The target was the liver-like fatty acid-binding protein from Diabrotica, possibly a single domain of it: MVLTGKYTVVGEENFANYLSAMGFPYNYVKYSIDIKQDPDKVTVIKSYEGKSKAVVIPLGVEYEETNALGVVVKCMARFEGDILIVQAGDVTKTYTFTPTGGNIVYKSPISSGKLIFKSDE

The starting binder was a nanobody, numbered sequentially along its chain: EVQLVESGGGLVQAGGSLGLSCSASGLTVSNYFNGWYRQAPGKQREFVARIDYEGSTYYADTVKGRFTISRDNAKNTVYLQMNSLKPEDTAVYYCSSYGSGGRYYWGQGTLVTVSS

Computed backbone of the complex, before any changes:
Amino acid sequence: MVLTGKYTVVGEENFANYLSAMGFPYNYVKYSIDIKQDPDKVTVIKSYEGKSKAVVIPLGVEYEETNALGVVVKCMARFEGDILIVQAGDVTKTYTFTPTGGNIVYKSPISSGKLIFKSDE
Amino acid sequence: EVQLVESGGGLVQAGGSLGLSCSASGLTVSNYFNGWYRQAPGKQREFVARIDYEGSTYYADTVKGRFTISRDNAKNTVYLQMNSLKPEDTAVYYCSSYGSGGRYYWGQGTLVTVSS
């Protein structure tokens, strides 16, 4: 399973500006994720300062996430090859991970940004 | 069909004031985060102001203290009062609605030109 692994944020490209352009009142943090890829879903556990939050991403069916503004967002996820694509309302999140690291690209109608991860192994 | 229509744009001298309105149809503004964004020539659209479901407001640092967003639920209308205008505020101003499902709705925009 290509995405399965543990990763930590080590950098970003335009992500602080993405958050500002979208009007989010906060900055990104250097969090860790634990990704488990199964045939029908991807589970992402985000951890920061001893606190964790899990998101279960079923493939090919609509599901909901609550974003940081408290807005419930309708989501749909699929793979294109080894890349996980999550359409979260008007935002597309693209997960690209390898054994050494990866990134998550956020693209909205008005801005885009990237979080860069290193593998914890 | 959702429609957001901005009005109130125009030419104003630096230091002046201008009020923008956004009339909504096809949605009820009190059920959405309502916002204003702007796009200067040659630049990407950027956040200006937002009012949430409960009336709490948030502003971009570049306009804080000079601009005020408000909402009249009975008229289904969102406002942006712009004071102490600077040439840097010259842009097309777009109102937006954002809410359940994570969808953005946009108006057509209204041009504000601030002369020095």

All structures and binding effects here are computed estimates that only experiments could confirm.

## Round 1: Y98F/Y104M

In the binder's CDR3, Y98 hydrogen-bonded to target N67 and touched V71, while Y104 lay against target M22 and made a backbone hydrogen bond to D90. The predicted effect of Y98F/Y104M was strongly unfavorable for binding. No reliable pose emerged, and the loss of a hydroxyl at 98 could not be separated from the loss of a ring at 104.

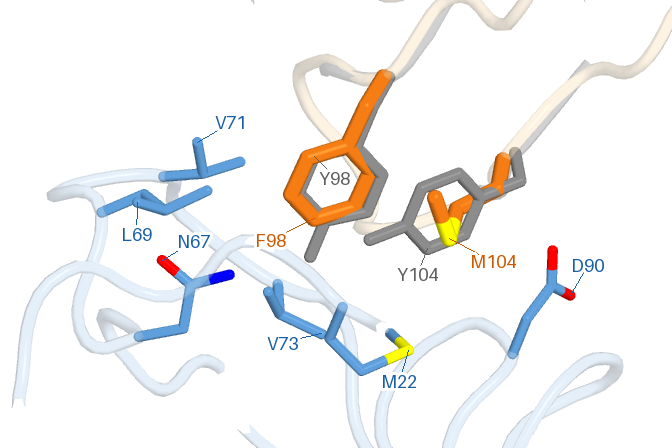
Y98F/Y104M near target M22, N67, V71 and D90, with old side chains gray, new ones orange and target residues blue. The close-ups each come from a single predicted structure, whose polar contacts are dashed; the description keeps to bonds found in a majority of the models.

## Round 2: Y98F/Y104F

Y98F/Y104F removed only the hydroxyls from the tyrosines facing target N67/V71 and M22/D90. All told, this variant was predicted to bind far more weakly than the current lead, the starting design. F104 kept its contacts, while F98 touched L69 and V71 but lost the bond to N67. Binder Y58 also left target P25, and binder G101 lost its backbone bond to K74. The missing N67 bond was a plausible cause, though neither mutation was isolated.

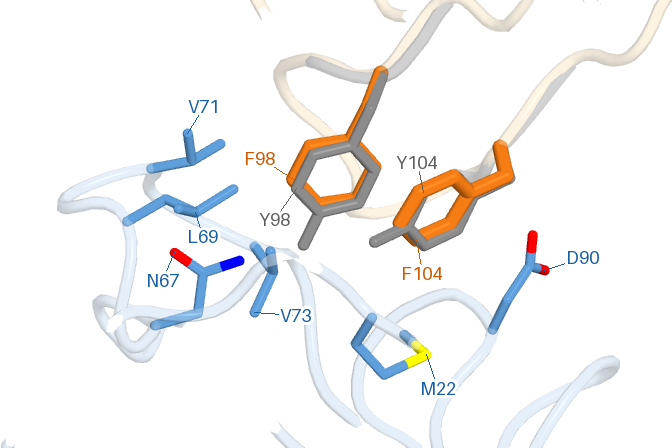
Y98F/Y104F with target M22, N67, L69, V71 and D90.

## Round 3: F33Y/R103P

Binder F33, in CDR1, rested on target L69 and V71, and CDR3's R103 leaned on target D90. With F33Y/R103P, the binder likely ranked far below the current lead. It had no dependable pose. A hydroxyl beside nonpolar residues or a proline constraining the loop could each have been responsible.

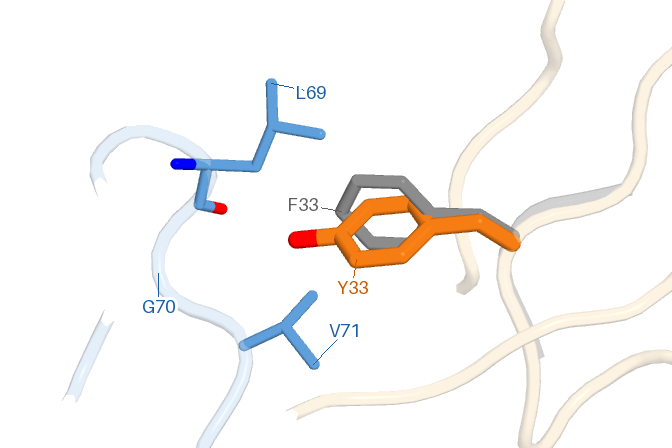
F33Y laid onto the earlier design's pose, beside target L69, G70 and V71.

## Round 4: S56G

S56G removed a small CDR2 side chain that had no steady contact with the target. Adding it was expected to leave binding about the same, and it was not kept. G56 made no lasting contact either, suggesting that this position contributed little.

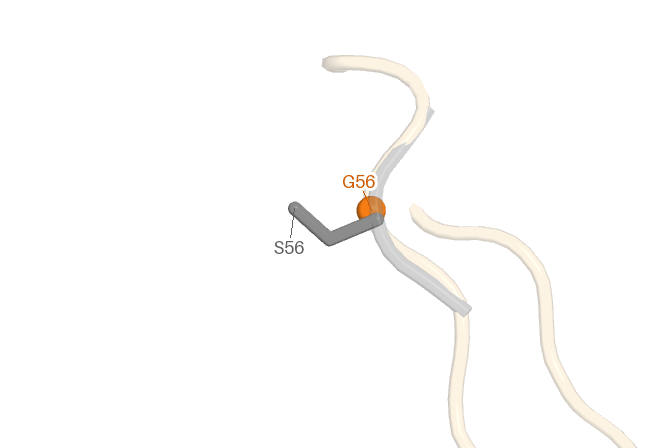
S56G, with no target residue close enough to draw.

## Round 5: G102R

Binder G102, in CDR3, formed a backbone-to-backbone hydrogen bond with target D90. G102R was computed to be highly unfavorable for binding. The pose became uncertain. Although arginine can pair with aspartate, this close backbone approach probably left little room for a side chain.

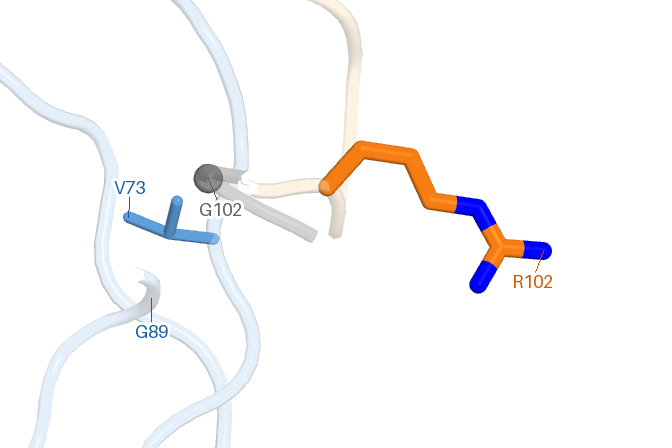
G102R near target V73 and G89.

## Round 6: F33R

F33R put a charged side chain where the binder's phenyl ring had covered target L69 and V71. Overall, the variant was predicted to bind much more weakly. R33 still touched V71 and hydrogen-bonded to the L69 backbone, but that bond probably did not repay the cost of placing a charge on a hydrophobic patch.

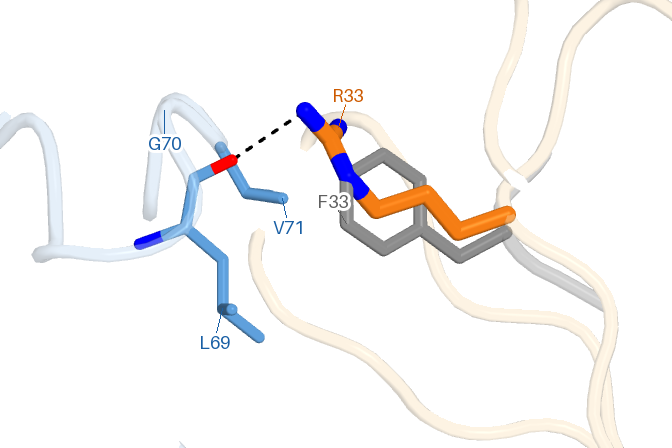
R33 in place of F33, next to target L69, G70 and V71.

## Round 7: R50H

Binder R50, in CDR2, hydrogen-bonded to the backbone of target G23. With R50H, predicted binding fell far below that of the current lead. H50 made a bond to the same backbone, so the contacts did not explain the drop. Arginine's reach or charge may have mattered.

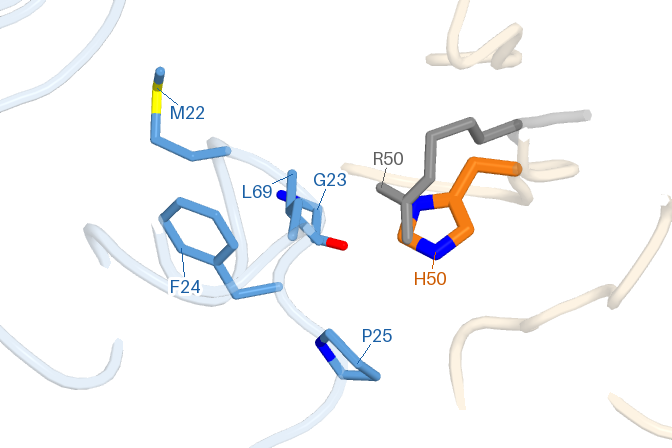
R50H with target M22 through P25 and L69.

## Round 8: R103G

R103G removed the binder side chain that lay against target D90. The mutation was expected to make binding much weaker. No convincing pose remained. Glycine gave up a positive charge beside an acidic residue and may also have loosened CDR3.

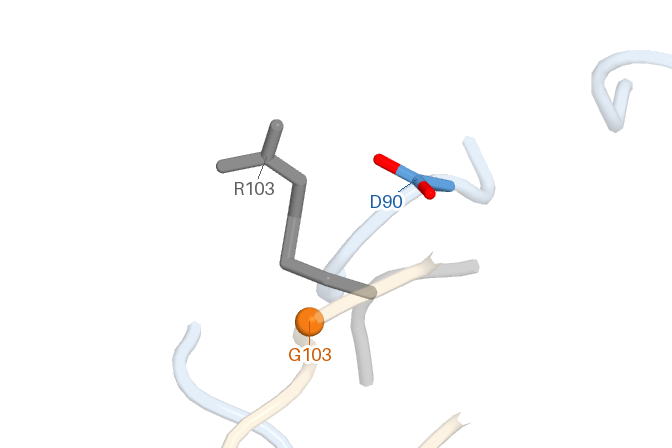
R103G laid onto the earlier design's pose, beside target D90.

## Round 9: Y58F/R103G

Binder Y58, in CDR2, sat against target G23 and P25, and R103 against D90. The modelled effect of Y58F/R103G was strongly unfavorable. The pose was unresolved, but R103G alone had already done the same, so little could be learned about Y58F.

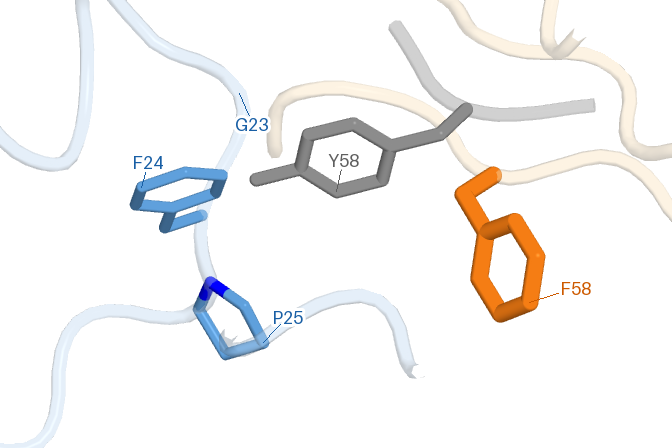
Y58F beside target G23, F24 and P25.

## Round 10: D52N

D52N swapped a carboxylate for an amide at a CDR2 position with no steady target contact. On balance, the variant was predicted to bind more strongly, and it became the current lead. N52 made no persistent contact either, leaving the gain unexplained by contacts. Removing a negative charge may have helped indirectly.

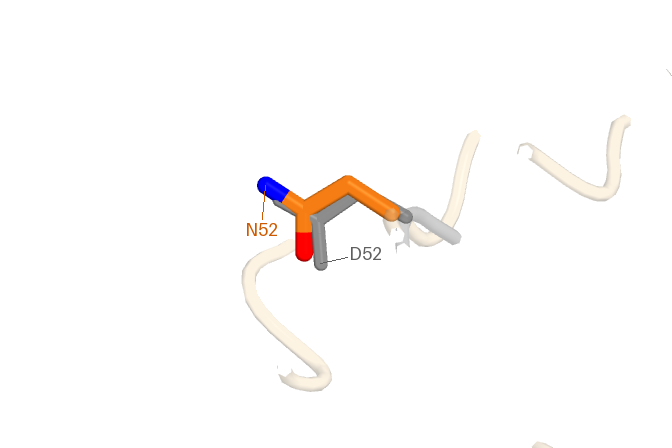
D52N, with no target residue near enough to be shown.

## Round 11: Y98R

Binder Y98 combined a hydrogen bond to target N67 with a nonpolar contact to V71. With Y98R, the binder likely ranked well below the new lead, by a large margin. Its placement could not be trusted. Arginine can donate hydrogen bonds, but a flexible, charged chain probably substituted poorly for a ring holding a hydroxyl in position.

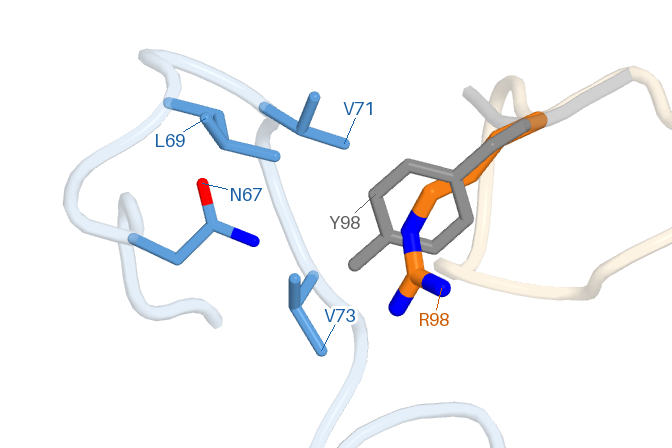
Y98R laid onto the earlier design's pose, near target N67, L69, V71 and V73.

## Round 12: Y53F/Y98G

Binder Y53, in CDR2, only grazed target V71, while Y98 engaged both N67 and V71. Adding Y53F/Y98G was expected to weaken binding greatly. No reliable pose was found. Removing the whole side chain at 98 seemed the likelier cause given Y98R, although Y53F was not tested alone.

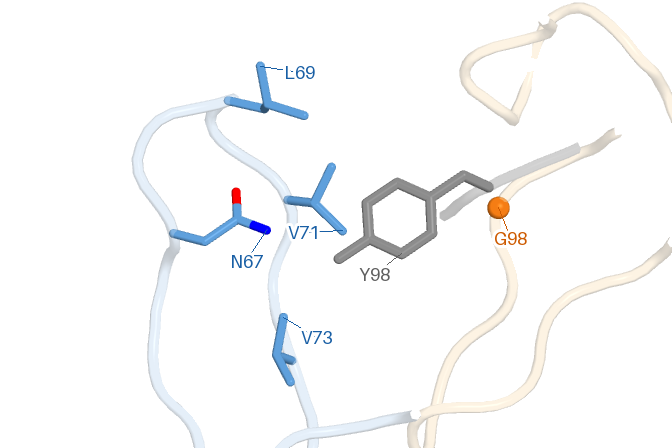
Y98G laid onto the earlier design's pose, with target N67, L69, V71 and V73.

## Round 13: G102V

G102V placed a compact, branched side chain where the binder's backbone bonded to that of target D90. Its computed effect on binding was very unfavorable. The pose was again uncertain. With an uncharged residue faring like arginine, crowding or a need for glycine's backbone freedom looked more likely than a charge problem.

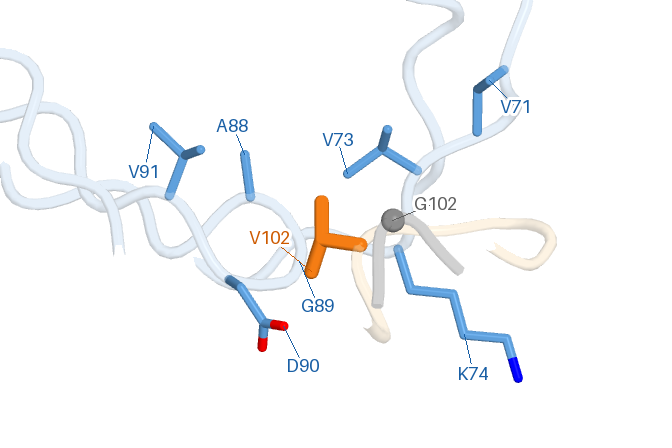
G102V laid onto the earlier design's pose, among target V73, K74, G89 and D90.

## Round 14: Y104K

In the current lead, binder Y104 touched target M22 and D90 and kept its backbone bond to D90. All told, the Y104K variant was predicted to bind far more weakly. It yielded no credible pose. Lysine offered a charge complementary to D90, but probably could not replace the ring's broad contact with M22.

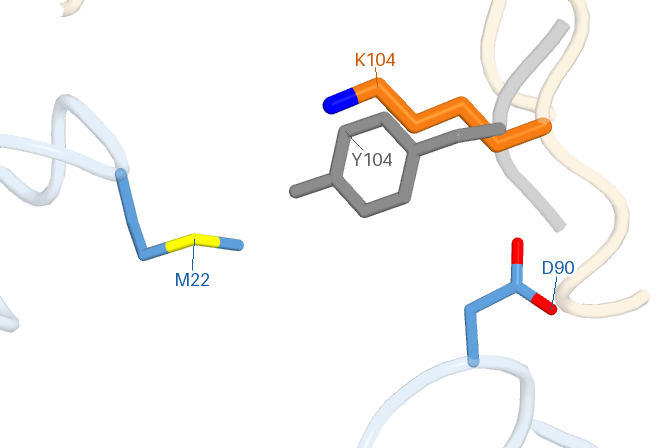
Y104K laid onto the earlier design's pose, with target M22 and D90.

## Round 15: G102H

G102H introduced a polar ring at the binder's backbone contact with target D90. With it, the binder likely ranked far beneath the current lead. The modelled placement was unreliable, consistent with a site too tight for a side chain.

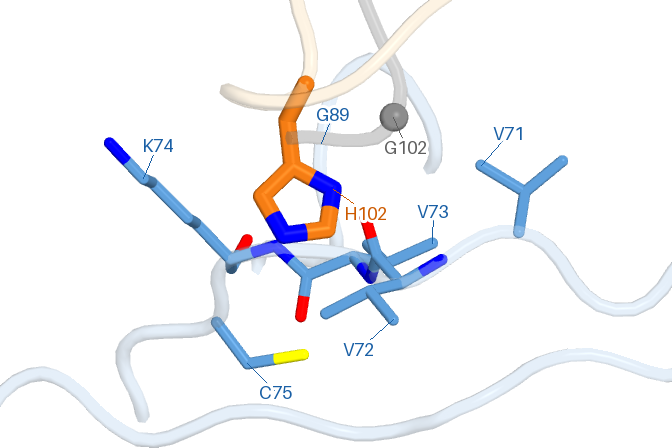
G102H laid onto the earlier design's pose, near target V71 through C75 and G89.

## Round 16: Y104V

Y104V replaced the binder ring lying against target M22 and D90 with a small hydrophobic group. This was expected to make binding much weaker. No firm pose emerged. Hydrophobicity alone apparently did not suffice, perhaps because valine lacked tyrosine's reach and flat surface.

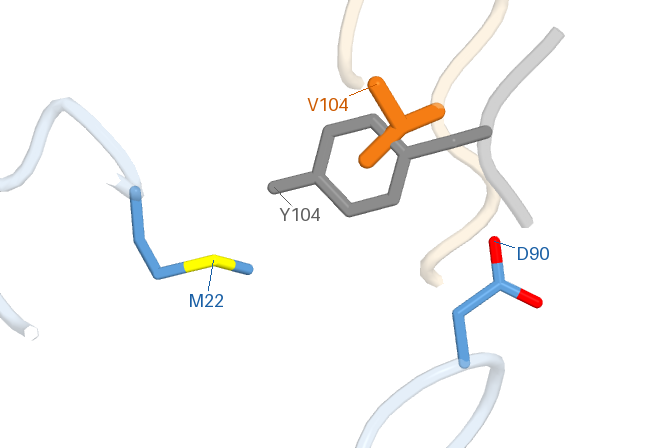
Y104V alongside target M22 and D90.

## Round 17: G102F

G102F set a nonpolar ring on the binder residue whose backbone paired with target D90. The predicted effect was sharply unfavorable for binding. The pose was once more in doubt. Charged, branched, polar and aromatic replacements had now fared alike, which pointed to a requirement for glycine's size or flexibility.

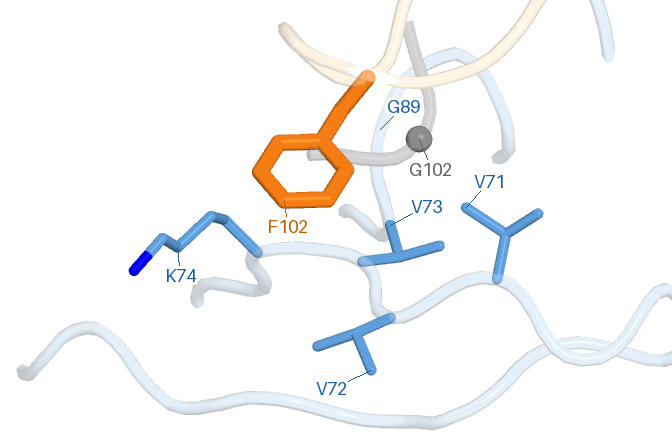
G102F near target V71 through K74 and G89.

## Round 18: F33I/S100D

Binder F33 covered target L69 and V71, while S100, in CDR3, only brushed target V72. Overall, the F33I/S100D variant was predicted to bind more strongly, and it became the current lead. I33 kept the L69 and V71 contacts, and D100 had no steady partner. Binder Y53 settled against V71, while Y58 lost a contact with target F24 and G101 lost its backbone bond to V72. Isoleucine may have suited the aliphatic patch, but neither mutation could be credited alone.

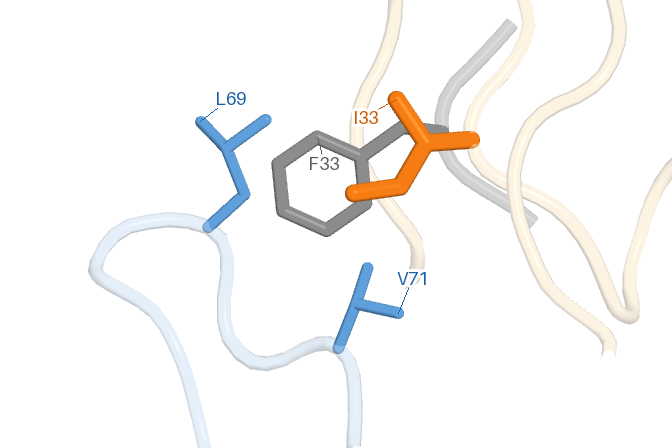
F33I against target L69 and V71.

## The final design

The best design carried F33I/D52N/S100D. It was predicted to bind far better than the start, and its interface was modelled with confidence.

Final sequence: EVQLVESGGGLVQAGGSLGLSCSASGLTVSNYINGWYRQAPGKQREFVARINYEGSTYYADTVKGRFTISRDNAKNTVYLQMNSLKPEDTAVYYCSSYGDGGRYYWGQGTLVTVSS

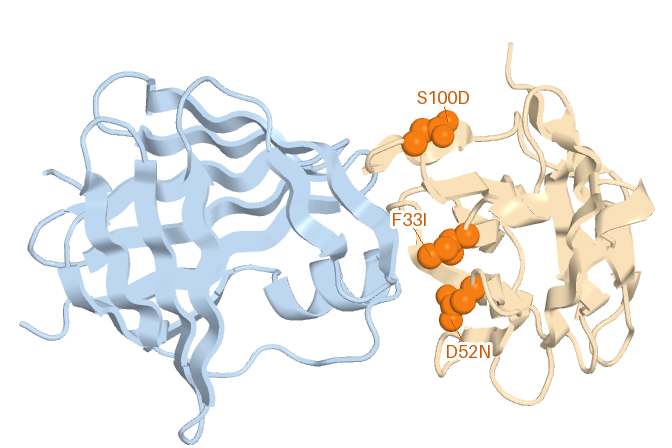
The whole final complex, with the target pale blue, the binder pale orange and the side chains that differ from the start as orange spheres.

## What the predictions favor

The predictions favored a hydrophobic cover over target L69 and V71, supplied by binder I33 and Y98, with Y53 on V71 and R50 on L69. Position 33 accommodated isoleucine or phenylalanine, but arginine fared poorly. Position 98 was best left as tyrosine, which also hydrogen-bonded to target N67.

CDR3 appeared to depend on backbone pairing, from binder G101 to target K74 and from G102 and Y104 to D90. The predictions favored glycine at 102, arginine at 103 beside D90, and tyrosine at 104 against M22. They argued against side chains at 102, glycine at 103, and lysine or valine at 104.

Along target A21 to P25, binder F47 bonded to the A21 backbone and touched M22 and G23, while Y58 met P25. R50 bonded to the G23 backbone and was preferred over histidine. Framework Y37, R45 and W106 surrounded target I110, and Q44 touched S111, but no framework contact was varied.

Beyond those contacts, the predictions favored asparagine over aspartate at binder position 52, accepted aspartate at 100 alongside I33, and were indifferent between serine and glycine at 56.